Engineer: The target is a bacterial BolA family transcriptional regulator, and the site spans a helical face, a neighbouring strand and nearby loops. The binder is a nanobody.

Target sequence: MESRKEIIQQKLSVLNPHILEIIDQSANHVGHFDNHNNGESHFLLKIKADQLNILKSIEQHRLINDLLKDEFNKGLHALSIVIIK

Starting nanobody: EVQLVESGGGVVQPGGSLRLSCAASGFTSSRNVWYWYRQAAGIERELIASIESDGTTYYVKSVKGRFTISRDNSENTMYLQMNSLRAEDTGLYYCAKFELLNDDDDSDYYEFTVYWGQGTLVTVSS

Predicted complex (target, then binder):
């Protein structure tokens, strides 16, 4: 069964990124109010892709959110995104 | 850490109205975007409306003219007024908030964080 990190990597590959780092930050939130969630609830994403860098900021986050929307159905709670220019 | 809490869901008859609220706790940036999504049983979660910090709104065709999104920045709260409800509007309604942390053109990067709420249930049935 694929981890959420692997699923995120697969779904973002359609952007042909030059840089793609996916960091599970769920352990950093142990003991917070959201500790009822299963693991893999918090991620940091670092991405550089030509398709993102031609977009305005609102369009950038809409594109990423649309590609990952199913993961928010399945327990992804928070996503921090760094788009490298 | 931002936490989002939806409220206002319930059971209504077709043609009825509901007003949903999404309250955010914690820090908020000056540039942000609020979203409403909904999820019917067996279907993927879908975007239905959004509102930017400058008041710019977006609606999908299926709700345009019936739903109105609004925000109160002083209360850090977003609303969805739902009128003329149909059975097809039944589902779990989620809010999401995108906080833009760095969108400076002179910076080497752009940064934002997205948060999701737990959902509030809307049932439209006779």

Analyst: Every structure and binding outcome here is a computational prediction, not a measurement. Numbering runs sequentially along each chain, without an antibody scheme.

Engineer: Take Y to V at position 110 and F to Q at position 112, in CDR3. Y110 rests on target Q60 and I83, and F112 on target H61, I81 and I83. Worth it?

Analyst: Probably, yes. A large gain is predicted, making this the current lead. Both positions keep their backbone hydrogen bonds to the target strand. Q112 still touches target H61 and bonds to the backbone of S57, which may help, though neither mutation is isolated.

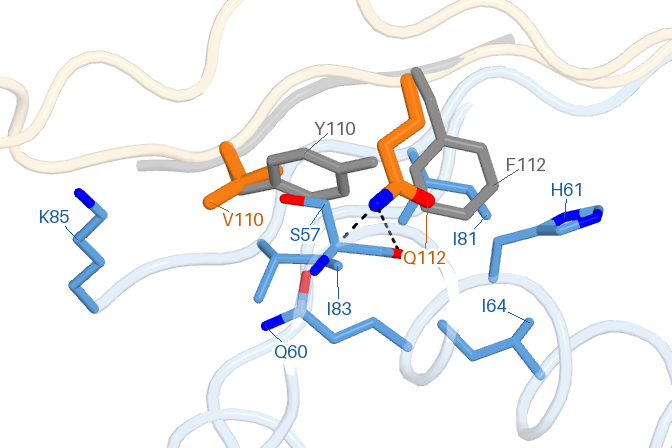
Y to V at position 110 and F to Q at position 112 near target S57, H61, I81 and I83, with old side chains gray, new ones orange and target residues blue. Throughout, dashed lines are the polar contacts of just the one model drawn; the discussion ignores those that don't recur across predictions.

Engineer: Is binding better with E to Q at position 111 and V to L at position 114? E111 grazes target I81 and V82, while V114 contacts target H61 and L79.

Analyst: No, it is predicted to be worse. Q111 stays peripheral, while L114 meets target H61, N65 and F72 but stops packing against L79. Leucine may fit less well beside the strand.

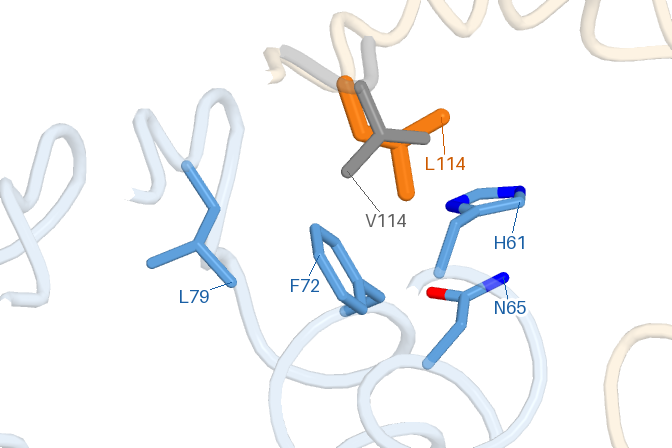
V to L at position 114, with target H61, N65, F72 and L79.

Engineer: Evaluate V to L at position 114 alongside D to T at position 108, whose backbone pairs with target K85.

Analyst: It probably underperforms the current lead. T108 keeps that pairing, and L114 again shifts from target L79 toward N65 and F72. The shared leucine is the likelier cause.

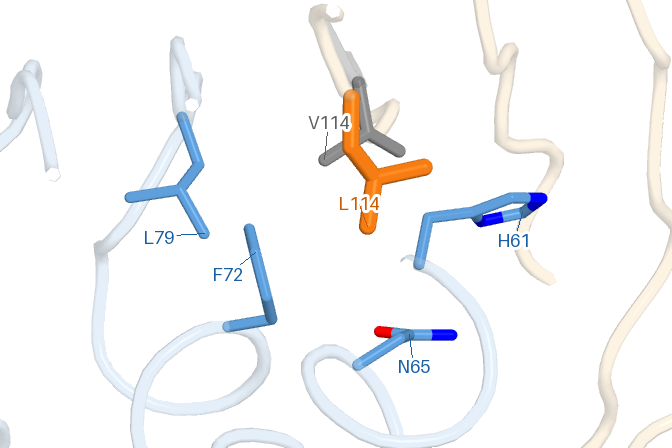
V to L at position 114, amid target H61, N65, F72 and L79.

Engineer: Do Y to F at position 35 and V to T at position 114 gain affinity? Both old residues touch target H61, and Y35, in CDR1, hydrogen-bonds to it.

Analyst: No, predicted affinity drops sharply. F35 contacts target I58 and H61 but lacks the bonding hydroxyl. T114 bonds to H61 yet loses its packing on target L79. Either loss could matter.

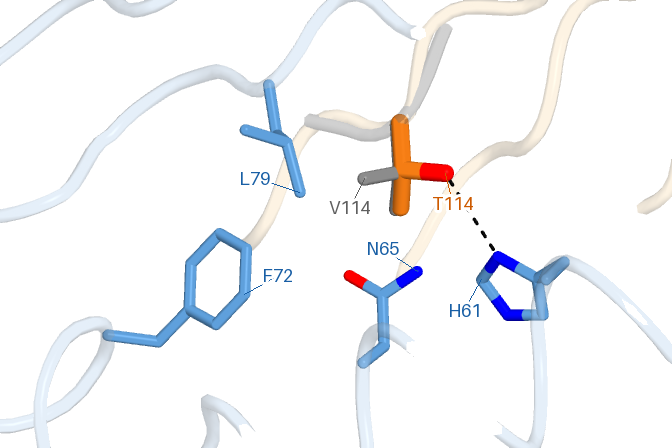
V to T at position 114, with target H61, N65, F72 and L79.

Engineer: What happens with F to N at position 98? This CDR3 ring lies against target H61.

Analyst: Modelled affinity falls steeply. N98 still touches H61, but binder Y35 loses its bond there, and Q112 its bond to target S57. The ring may support these neighbouring contacts.

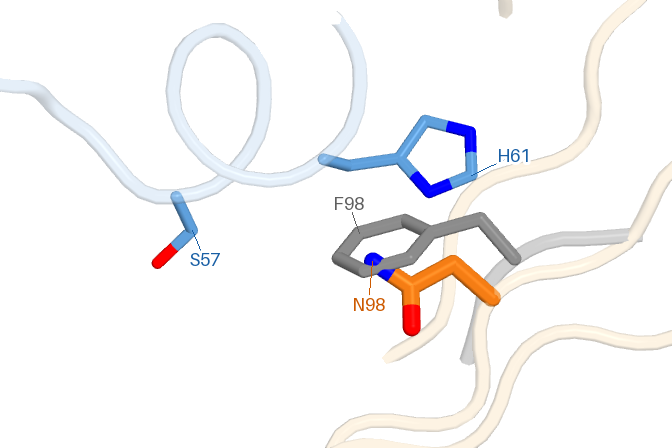
F to N at position 98, with target S57 and H61.

Engineer: Keep, cut or indifferent: V to T at position 110 with V to I at position 114? V110 pairs with the backbone of target I83, and V114 sits against target H61 and L79.

Analyst: Cut; binding is expected to worsen. The backbone bonds survive, but I114 packs against target N65 and F72 instead. That shift or threonine's polarity could be responsible.

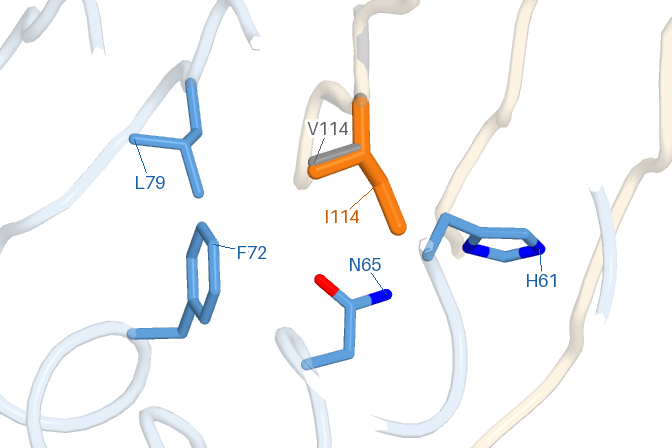
V to I at position 114, with target H61, N65, F72 and L79.

Engineer: Is F to D at position 98 worthwhile, replacing the ring on target H61?

Analyst: Probably not; binding is predicted to fall greatly. No reliable arrangement emerges, so contacts cannot explain it, though burying a charge is generally costly.

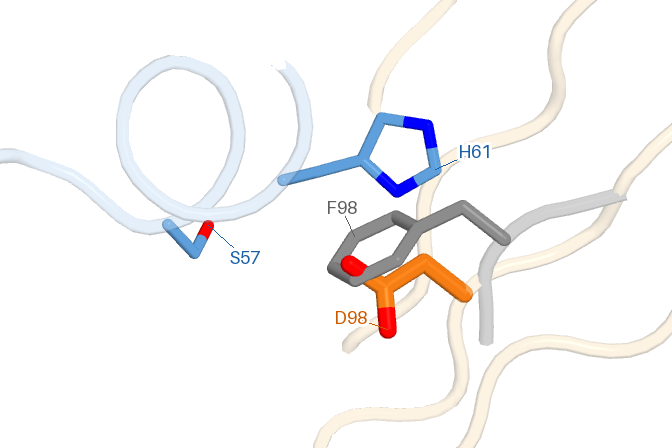
F to D at position 98, with target S57 and H61.

Engineer: Does the nanobody bind better with R replacing Y at position 35, where tyrosine touches and bonds to target H61?

Analyst: No, far worse in the prediction. The binding geometry is too uncertain to interpret, but a flexible, charged chain may be a poor substitute for the ring.

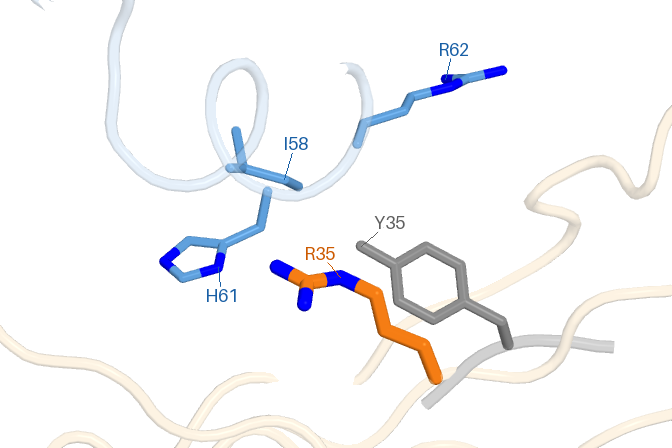
Y to R at position 35, with target I58, H61 and R62.

Engineer: How does F to Q at position 98, again at the target H61 contact, compare with the current lead?

Analyst: It probably underperforms. Q98 bonds to the backbone of target S57, while binder Q112 loses that bond and Y35 loses its bond to H61. A polar contact apparently cannot replace aromatic packing.

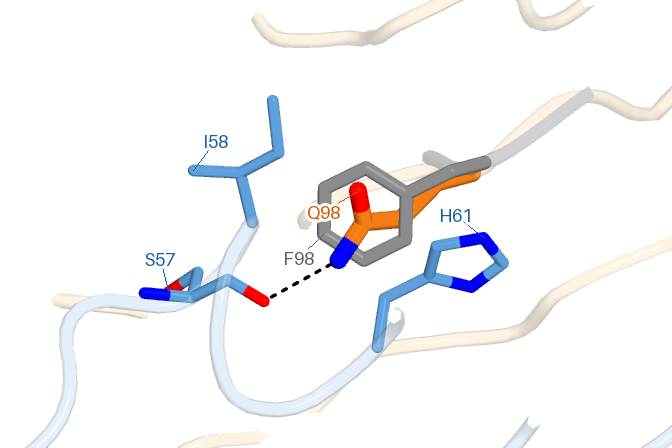
F to Q at position 98, with target S57, I58 and H61.

Engineer: Is V to I at position 33 a gain-of-affinity mutation? This CDR1 valine only brushes target I58.

Analyst: Yes, predicted affinity improves greatly, and this becomes the current lead. I33 packs against I58, and binder D103 gains a bond to target S57. The extra carbon plausibly closes a hydrophobic gap.

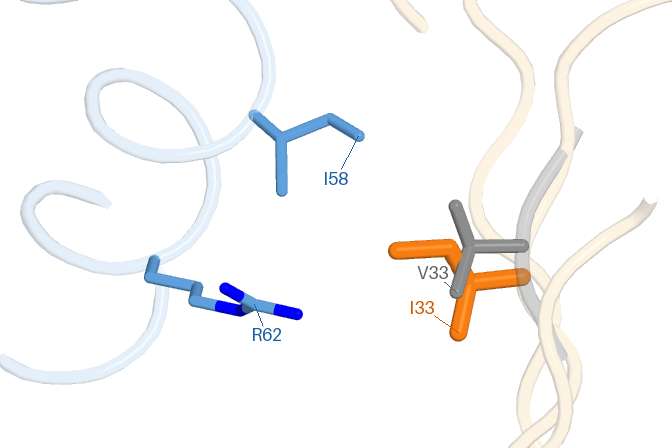
V to I at position 33, with target I58 and R62.

Engineer: What happens with F to W at position 98 and V to I at position 114? F98 touches target H61, and V114 now touches target F72 and L79.

Analyst: Computed affinity rises, so both carry forward. W98 spans target S57, I58 and H61, while I114 keeps valine's contacts, this time including L79. The broader ring is a plausible cause, but no variant isolates it.

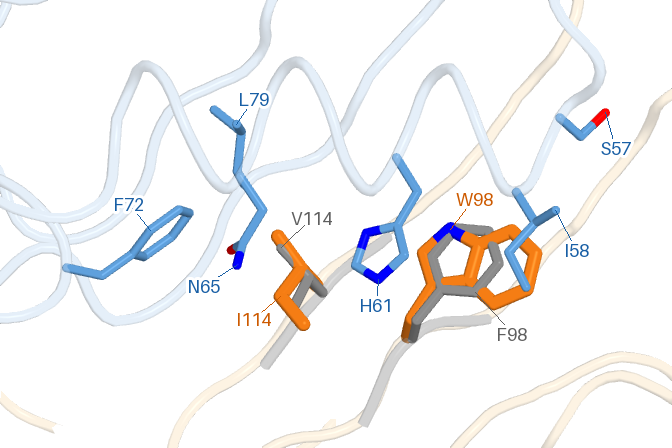
F to W at position 98 and V to I at position 114, with target S57, I58, H61, F72 and L79.

Engineer: Your call on W to Q at position 98 with S to K at position 107? W98 covers that helical patch, and S107 has a backbone hydrogen bond with target K85.

Analyst: Cut; predicted binding worsens sharply. Q98 retains only target H61, and K107 hardly reaches K85. Lost aromatic coverage would fit the earlier results, though lysine may contribute.

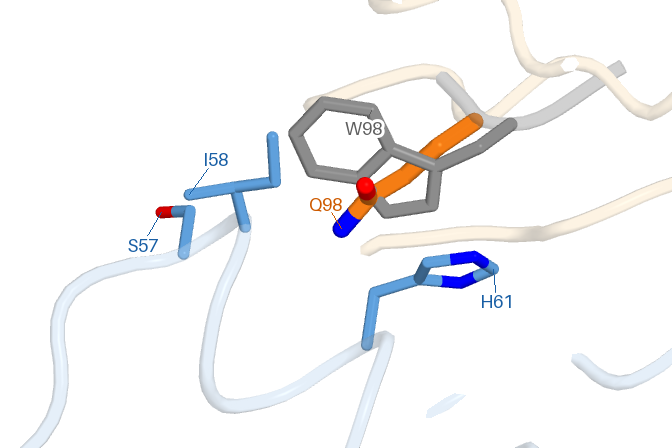
W to Q at position 98, with target S57, I58 and H61.

Engineer: Consider N to L at position 102 and Q to W at position 112. N102 has no stable contact, while Q112 bonds to target Q60 and the backbones of S57 and I81. Worth it?

Analyst: Probably not; binding is predicted to fall. L102 stays unengaged. W112 keeps the strand pairing and contacts target H61, I64 and I81, but loses the other two bonds, suggesting that polar partners matter more than bulk here.

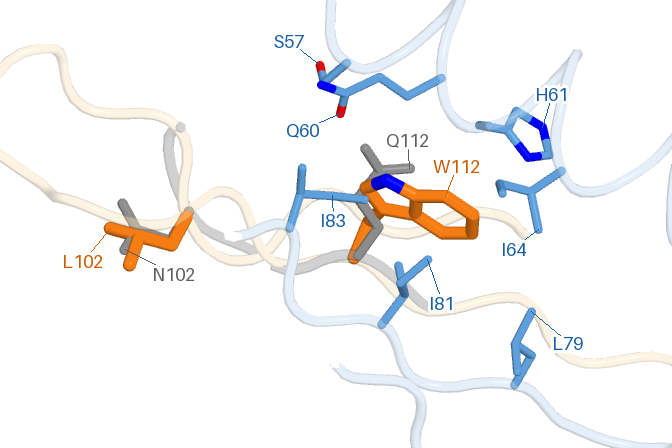
N to L at position 102 and Q to W at position 112, with target S57, Q60, H61, I64 and I81.

Engineer: Is binding better with D to Y at position 104, which has a backbone hydrogen bond with target K85?

Analyst: No, it is modelled as about the same, so the current lead stays. Y104 keeps the bond, which presumably needs no particular side chain.

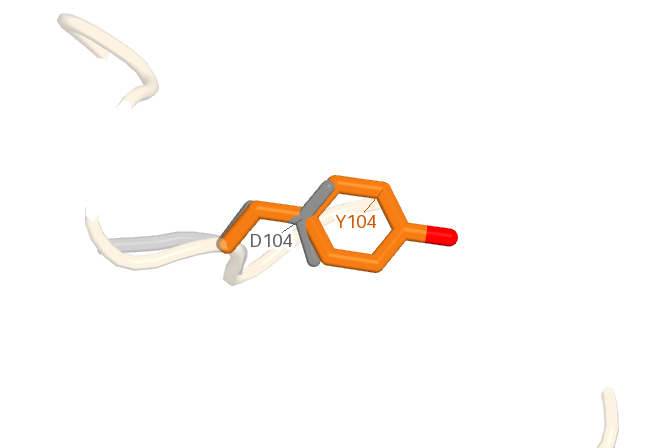
D to Y at position 104, with no target residue near enough to draw.

Engineer: Evaluate D to W at position 105 with Y to M at position 109. D105 skims target K85, and Y109 lies across target V82 and I84.

Analyst: It probably underperforms the current lead. W105 finds no lasting partner, and M109 keeps only V82. Reduced coverage of the strand may explain it.

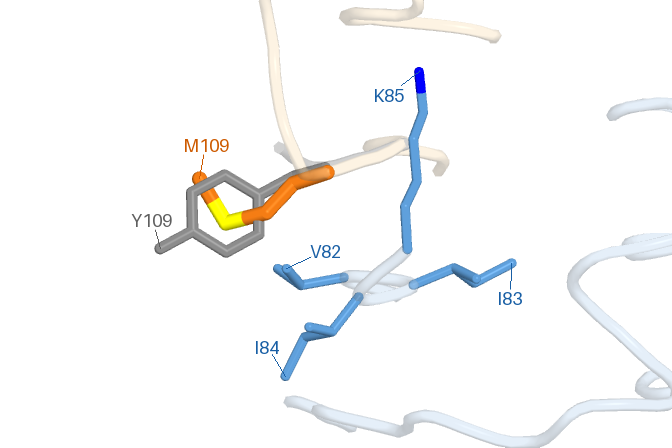
Y to M at position 109, with target V82 through K85.

Engineer: At those same contacts, do D to K at position 105 and Y to F at position 109 gain affinity?

Analyst: No, expected affinity is essentially unchanged, and neither is adopted. K105 remains marginal, and F109 covers both target V82 and I84, suggesting that the ring matters more than its hydroxyl.

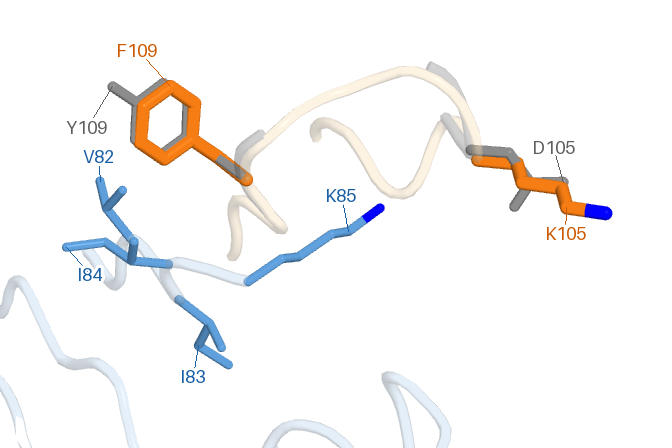
D to K at position 105 and Y to F at position 109, with target V82 through K85.

Engineer: What happens with V to M at position 110, where valine only pairs with the backbone of target I83?

Analyst: Predicted affinity falls. M110 keeps the pairing and adds packing against target S57 and I83, so the contacts do not explain the decline.

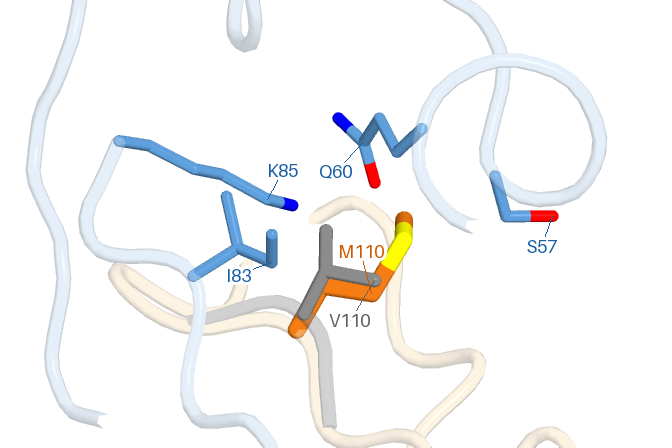
V to M at position 110, with target S57, Q60, I83 and K85.

Engineer: Keep, cut or indifferent on E to I at position 111? The glutamate lightly touches target I81 and V82.

Analyst: Indifferent; computed binding is flat, so E111 stays. I111 merely grazes I81, probably too little for hydrophobicity to help.

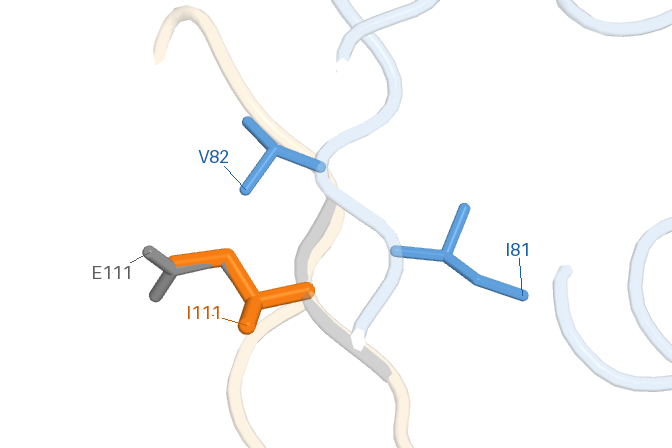
E to I at position 111, with target I81 and V82.

Engineer: Are T to I at position 57 and V to I at position 110 worthwhile? Binder T57, in CDR2, has no consistent contact, and V110 pairs with target I83.

Analyst: Not for binding; no change is expected, and neither is kept. Binder I57 remains unengaged, while I110 keeps the pairing and touches target K85 without apparent benefit.

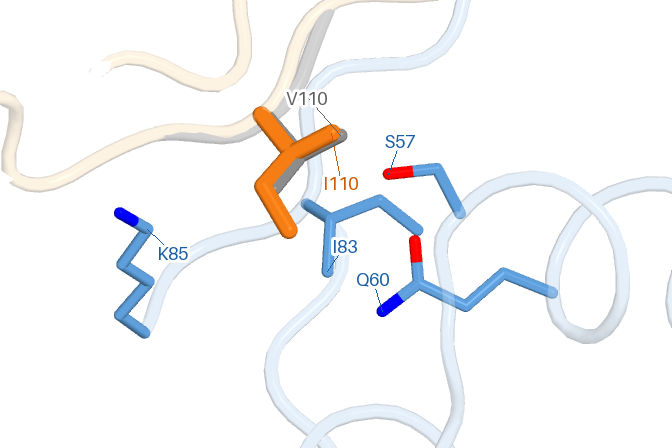
V to I at position 110, with target S57, Q60, I83 and K85.

Engineer: Which design is best overall?

Analyst: The one carrying I33, W98, V110, Q112 and I114. It is predicted to bind far better than the start, with a confidently modelled interface.

Final sequence: EVQLVESGGGVVQPGGSLRLSCAASGFTSSRNIWYWYRQAAGIERELIASIESDGTTYYVKSVKGRFTISRDNSENTMYLQMNSLRAEDTGLYYCAKWELLNDDDDSDYVEQTIYWGQGTLVTVSS

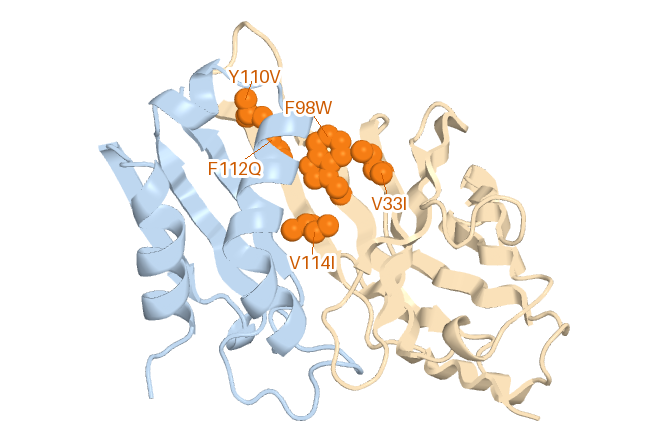
The final complex, with the target pale blue, the binder pale orange and side chains differing from the start as orange spheres.

Engineer: What does this target want from a binder?

Analyst: The predictions favor backbone pairing from binder positions 108, 110, 112, 114 and 116 to target K85, I83, I81, L79 and H77. Against the helix, they favor isoleucine at binder position 33, tyrosine at 35, an aromatic at 98 and probably glutamine at 112. Along the strand, they favor an aromatic at 109 and valine or isoleucine at 110 and 114, though several of these preferences rest on paired mutations. Positions 104 and 111 appear tolerant.

They argue against N, D or Q at 98, arginine at 35 and methionine at 110, and less certainly against leucine at 114 and large aromatics at 112.